Mutations in a minibinder against a transcriptional regulatory protein

The binder covers a surface of its target, a transcriptional regulatory protein, that is built from helices, strands and a proline-rich loop. Arginines and other polar side chains lie there alongside hydrophobic ones. The binder has 66 residues and meets this surface with three helices.

Target sequence: MDTSLKPAHIDLPASPRPDQRPDPNHADCRGVASVLSRVGDKWSVFVIMMLGDGPKRFNELKRMINGISQRMLTLTLRGLERDGLVTRTIFPTIPPRVDYELTDLGRGLSRPVEALGKWAMEHLAQIEAARTRFDKRGEN

Starting binder sequence: MDKELQKIYEKLKGMSDESLEKLQEIVMDLIDEADNSSDEAKEEMLMDIYFMIDVILEYNKAARQQ

A model of the two together, with the target as the first chain:
Amino acid sequence: MDTSLKPAHIDLPASPRPDQRPDPNHADCRGVASVLSRVGDKWSVFVIMMLGDGPKRFNELKRMINGISQRMLTLTLRGLERDGLVTRTIFPTIPPRVDYELTDLGRGLSRPVEALGKWAMEHLAQIEAARTRFDKRGEN
Amino acid sequence: MDKELQKIYEKLKGMSDESLEKLQEIVMDLIDEADNSSDEAKEEMLMDIYFMIDVILEYNKAARQQ
Repeated sequence: MDTSLKPAHIDLPASPRPDQRPDPNHADCRGVASVLSRVGDKWSVFVIMMLGDGPKRFNELKRMINGISQRMLTLTLRGLERDGLVTRTIFPTIPPRVDYELTDLGRGLSRPVEALGKWAMEHLAQIEAARTRFDKRGEN
Repeated sequence: MDKELQKIYEKLKGMSDESLEKLQEIVMDLIDEADNSSDEAKEEMLMDIYFMIDVILEYNKAARQQ
């Protein structure tokens, strides 16, 4: 047994073999992708941001998020609840009051979401200018 | 106190979960119609009914889990 070859012993061998790539059907990859798809949904992002400072009623969220329909807000909140990012509290009065709130998991996600939102707001004009330049080239 | 909403709630409590879920989709379609016609009072009443159904479904699920 000869270990004096420094291989490289960096194995080093060590280079990763092509067949050691992540299996695209691996459940972790699909699970992460589904969570990342949530962050790519603008209505979910807006709801998470609006809940950042505390619980809100359904109608408060509807008023705070311009352009969202009642149907879309309902579907968005159900998806966030299913993912464990939002919880709701139903006060069984007549008519009922329903409050929505971030869970601890949802608060953990809200930080990177807010950072993305701030970046977008800060650079919107620059992005729009770039879009205009691109679109004028395509017109020609 | 709105006695008509109480009567509606009692009728909803007598429905099966499957029927309530189907009715809730119809109520959402009516909410979309009321929103499109800017009928705020109708929209508000329909949303009250929508959430009454949620209350009943949530209560029924909790009772099954006990």

All structures and binding outcomes described here are computed predictions, not measurements. At the outset, the binder's first helix lies against target I94 and P95, its second against target Q70 and R71, and its third across a broad patch that includes target F58, R88 and P96. Each step mutates the best design so far, initially the starting binder.

The first step changes D to E at position 32 and F to Y at position 51. Binder D32 forms a salt bridge with target R71, while F51 rests against target F58 and V98. The predicted result is a setback. No reliable binding pose emerges, so the cause is uncertain, although a hydroxyl may be unwelcome in that hydrophobic patch.

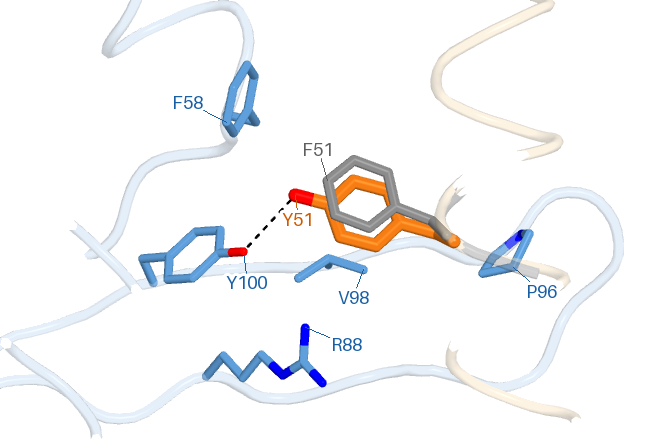
F (gray) to Y (orange) at position 51, with target F58, R88, P96, V98 and Y100 in blue. Each close-up shows one of several predicted models, with close polar atoms joined by dashes; the text goes by what most predictions agree on, which may be fewer bonds.

Next come E to D at position 43 and M to I at position 47, in the third helix. E43 hydrogen-bonds to target Q70, and M47 lies against target F58 and Q70. The pair hurts predicted binding, and the complex cannot be modelled with confidence. Branched isoleucine may fit poorly where flexible methionine reaches, but neither mutation is tested alone.

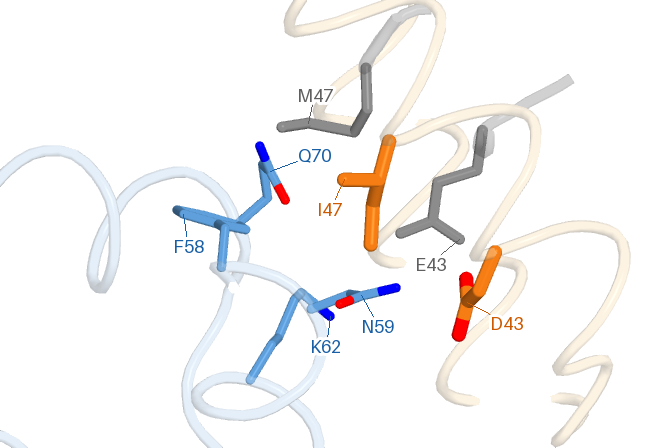
M to I at position 47 and E to D at position 43, with target F58, N59, K62 and Q70.

L to A at position 5 is paired with M to L at position 52. Both original residues touch the target loop, L5 at P95 and M52 at P96. Computed affinity declines from the best design so far. Binder A5 now meets target I94, and L52 keeps the P96 contact. Alanine plausibly covers too little of the loop.

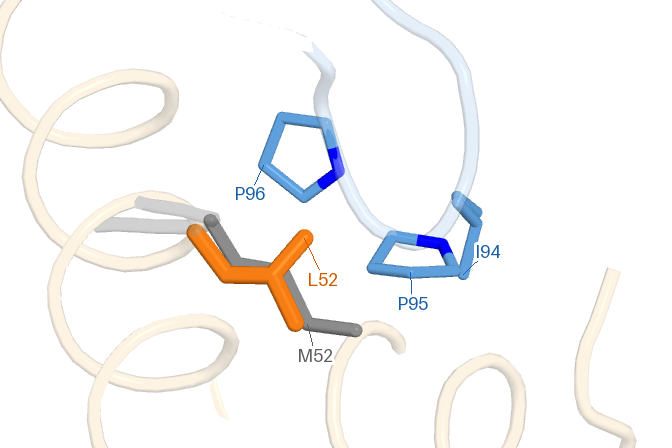
M to L at position 52, with target I94, P95 and P96.

Along the same loop, Y to L at position 9 and D to L at position 48 replace residues touching target I94 and P95, respectively. Together they are predicted to be detrimental to binding. The variant has no dependable pose, leaving no contacts to explain the loss.

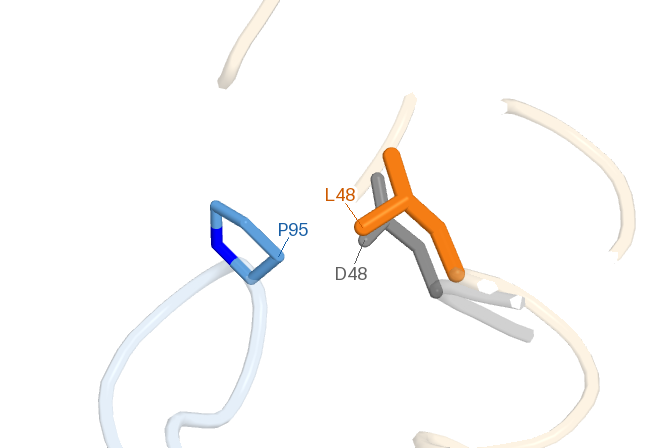
D to L at position 48, with target P95.

A single mutation, D to K at position 54, replaces a third-helix residue that forms a salt bridge with target R88. The variant is expected to bind far more weakly than the best design so far. It cannot be placed confidently on the target, probably because lysine turns an attraction to the arginine into a repulsion.

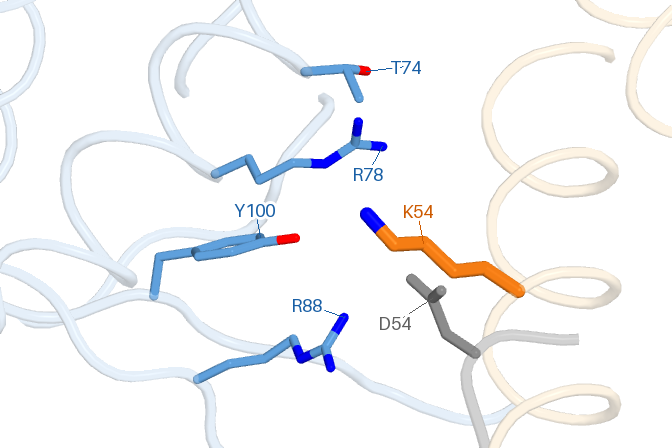
D to K at position 54, with target T74, R78, R88 and Y100.

One helical turn away, Y to W at position 50 alters a residue that leans on target T74 and hydrogen-bonds to target R78. The change is predicted to be neutral and is not kept. W50 lies against both residues without the hydrogen bond, so its larger ring may make up for the missing hydroxyl.

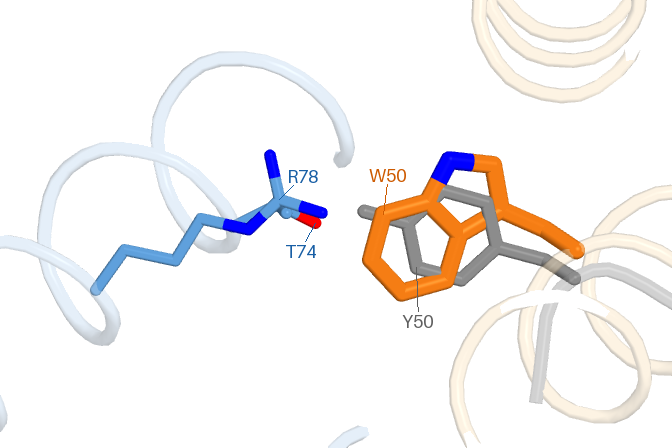
Y to W at position 50, with target T74 and R78.

M to L at position 52 now appears alone, where methionine touches target P96. It helps predicted binding and is carried forward. L52 retains that contact, while binder L5 gains one with target I94 and binder V55 one with target P92. The less flexible leucine may seat the binder better against the loop. This also points to alanine at position 5 as the liability in the earlier pair.

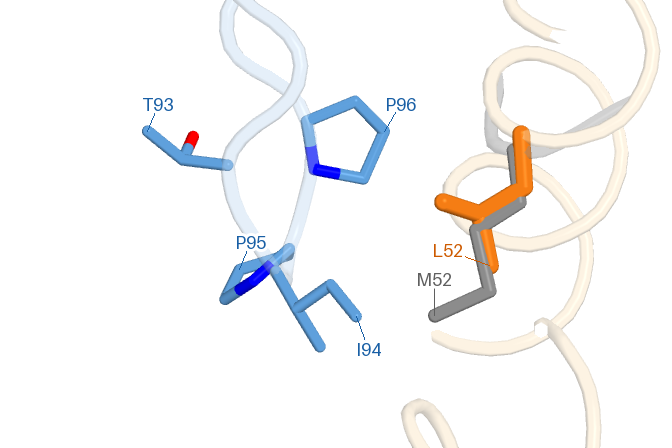
M to L at position 52, with target T93, I94, P95 and P96.

In the second helix, D to E at position 29 accompanies D to Y at position 35. D29 makes a salt bridge with target R71, whereas D35 only grazes target S69. Modelled affinity falls below that of the best design so far. Neither new residue holds a steady target contact. The lost bridge may contribute, suggesting that conserving a charge need not conserve its pairing.

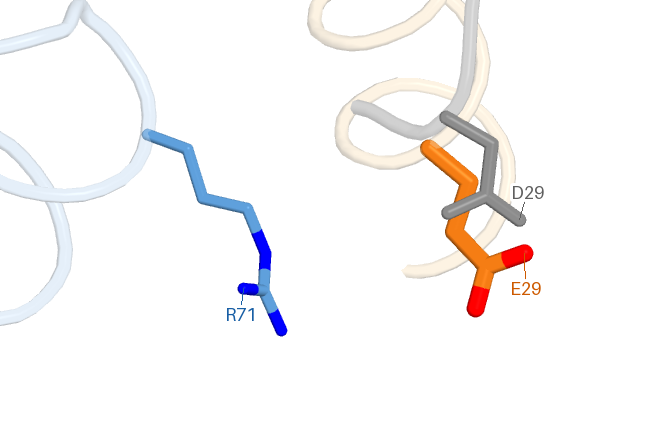
D to E at position 29, with target R71.

The following step combines I to N at position 31 with Y to I at position 50. I31 sits against target Q70, and Y50 engages target T74 and R78. The combination is predicted to be highly detrimental. Binder N31 hydrogen-bonds to Q70, and D35 to its backbone, but I50 merely brushes R78. Losing the aromatic ring probably outweighs the new bonds, given that tryptophan is tolerated, though N31 may share the blame.

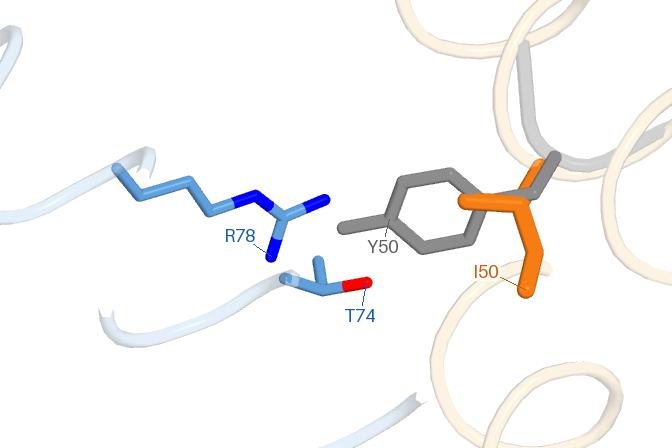
Y to I at position 50, with target T74 and R78.

M to L at position 28 comes with D to G at position 32. At this stage M28 contacts target R71 and T74, and D32 lies against R71 in a salt bridge. The variant is expected to bind more strongly than the best design so far, and both mutations are kept.

L28 additionally reaches target L75, while G32 scarcely meets R71. Elsewhere, binder E25 gains a salt bridge with target R78, I31 a contact with target R71, and V55 one with target P96. Broader hydrophobic contact and more room around R71 may repay the lost bridge, but the credit cannot be divided.

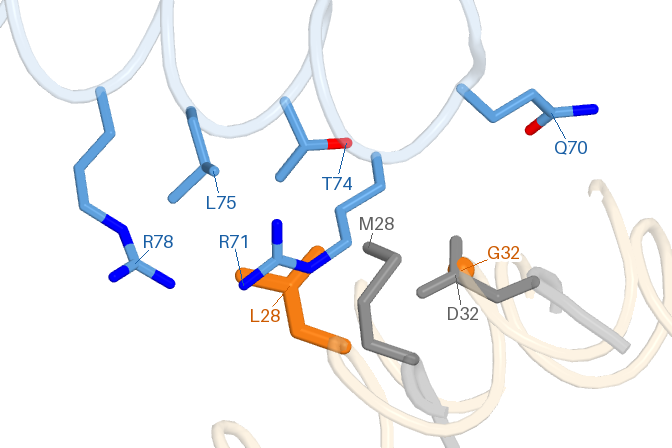
M to L at position 28 and D to G at position 32, with target Q70, R71, T74, L75 and R78.

Another step makes D to K at position 29 and M to P at position 47. D29 pairs with target R71, and M47 touches target F58 and Q70. The prediction is a large setback, with no trustworthy pose. Either mutation could be responsible, since lysine would face a like charge and proline tends to disrupt a helix.

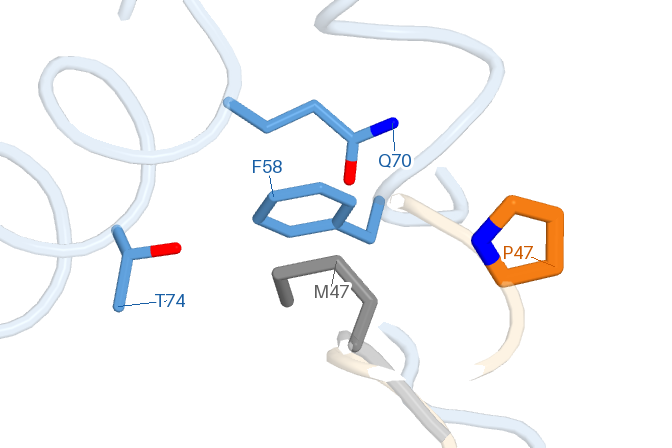
M to P at position 47, laid onto the earlier design's pose, with target F58, Q70 and T74.

K to E at position 3 is then joined by G to E at position 32. K3 has no lasting target contact, and G32 just grazes target R71. The changes hurt predicted binding severely. E32 restores a salt bridge to R71, yet binder I31 loses that arginine and V55 loses target P96. A longer side chain here may cost more in fit than its charge returns, although an effect of E3 cannot be excluded.

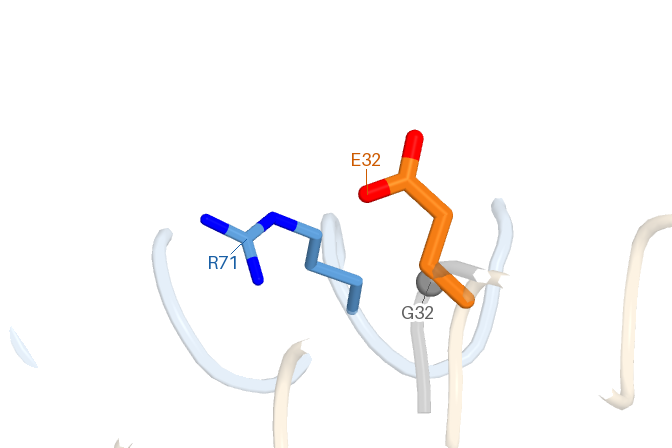
G to E at position 32, with target R71.

E to D at position 43 returns, this time with M to Q at position 47. Both original residues rest against target Q70, and M47 also against target F58. Computed affinity improves on the best design so far, and both mutations are carried forward.

Q47 preserves methionine's contacts and adds hydrogen bonds to target Q70 and T74. D43 touches Q70 and makes a backbone hydrogen bond with it, and binder D35 now bonds to the backbone of target Q70 and R71. Glutamine plausibly suits this partly polar site by combining methionine's reach with an amide. The contrast with isoleucine, also paired with D43, supports that reading, though other positions have changed since.

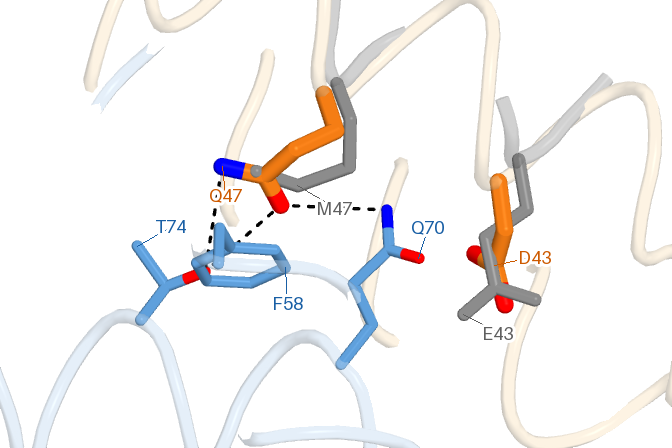
M to Q at position 47 and E to D at position 43, with target F58, Q70 and T74.

E to S at position 25 and Q to S at position 47 follow. E25 forms the salt bridge with target R78, and Q47 engages target F58, Q70 and T74. The pair is predicted to be strongly detrimental. S25 has no stable partner, and S47 only skims F58 and Q70. Serine appears too short at both sites.

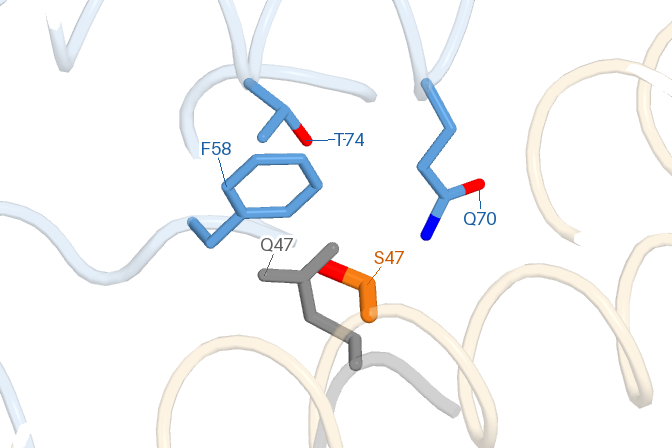
Q to S at position 47, with target F58, Q70 and T74.

D to H at position 35 is tried with V to I at position 55. D35 touches target S69 and Q70 and bonds to the target backbone, while V55 meets target P92. Binding is expected to be weaker than for the best design so far. H35 retains only S69, I55 adds target I90, and binder D48 shifts from target P95 to P96. The lost backbone hydrogen bonds are a likely cost.

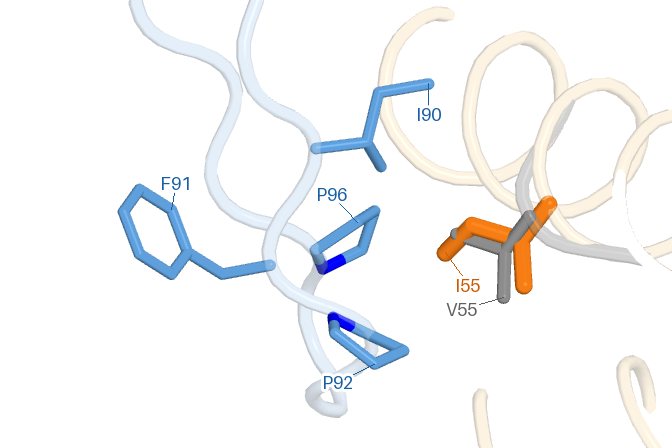
V to I at position 55, with target I90, F91, P92 and P96.

E to I at position 33 alters a second-helix residue without a steady target contact. The modelled effect is neutral, and the mutation is not retained. Binder V55 regains target P96, but I33 itself stays clear of the target, which probably explains the indifference.

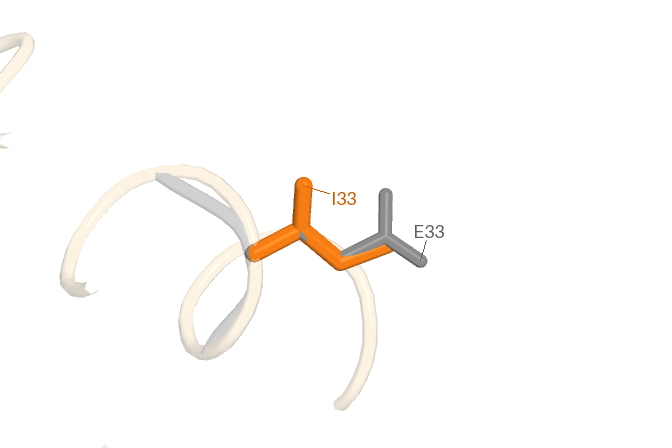
E to I at position 33, with no target residue close enough to draw.

L to Y at position 46 concerns a third-helix residue that likewise lacks a regular target partner. The change is neutral for predicted binding, and leucine stays. Y46 finds no partner either, so its ring and hydroxyl presumably add nothing to the interface.

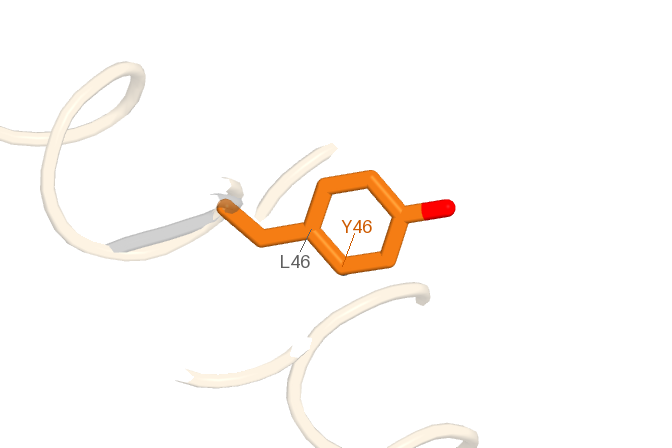
L to Y at position 46, with no target residue near enough to show.

I to V at position 31 is combined with G to W at position 32. I31 lies against target Q70 and R71, and G32 hardly touches R71. Computed affinity drops far below the best design so far. V31 keeps both partners, W32 rests on R71, and binder Q6 gains target I94, so the contacts alone do not explain the loss. Crowding at position 32 would be consistent with both glutamate variants.

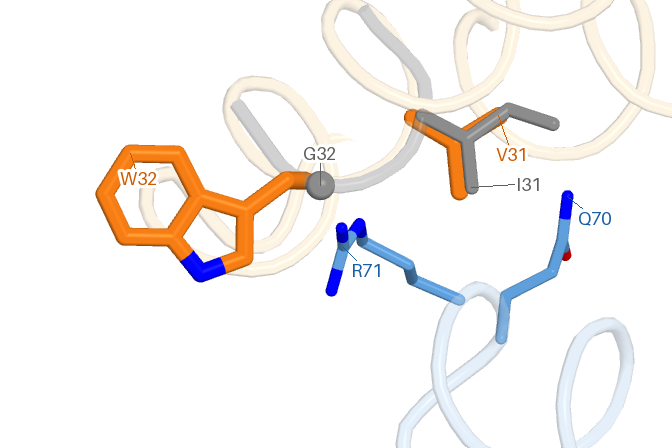
I to V at position 31 and G to W at position 32, with target Q70 and R71.

The best design overall carries M to L at positions 28 and 52, D to G at position 32, E to D at position 43 and M to Q at position 47. It has a confidently modelled interface and is predicted to bind far better than the starting binder.

Final binder sequence: MDKELQKIYEKLKGMSDESLEKLQEIVLDLIGEADNSSDEAKDEMLQDIYFLIDVILEYNKAARQQ

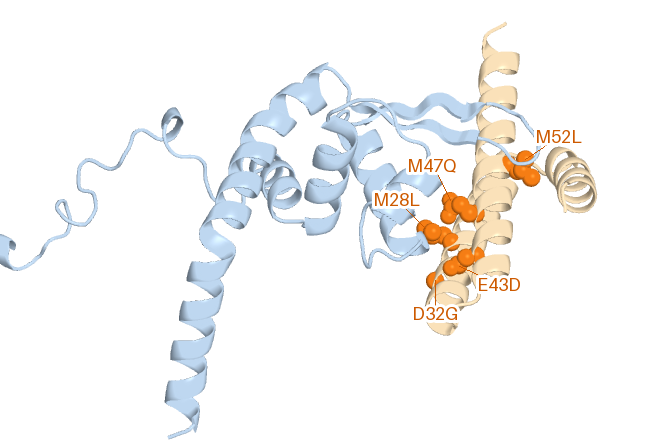
The final complex, with the target pale blue, the binder pale orange and side chains that differ from the start as orange spheres.

Against this target, the predictions favor acidic binder residues facing the arginines: D54 at target R88, which has the most direct support, D29 at target R71 and E25 at target R78. Around target Q70 they favor well-placed hydrogen bonds from binder D35, D43 and Q47. The preferred packing comes from binder L28 and I31 near target R71, an aromatic ring at position 50 over target T74, F51 against target F58 and V98, and L5 and L52 on the target's proline-rich loop.

The predictions argue against a positive charge at binder position 54 and alanine at position 5. On the less certain evidence of paired mutations, they also disfavor long or bulky residues at position 32, aromatic ones at position 35, and short, branched or helix-breaking ones at position 47. An added salt bridge or hydrogen bond appears worthwhile only when the surrounding fit is preserved.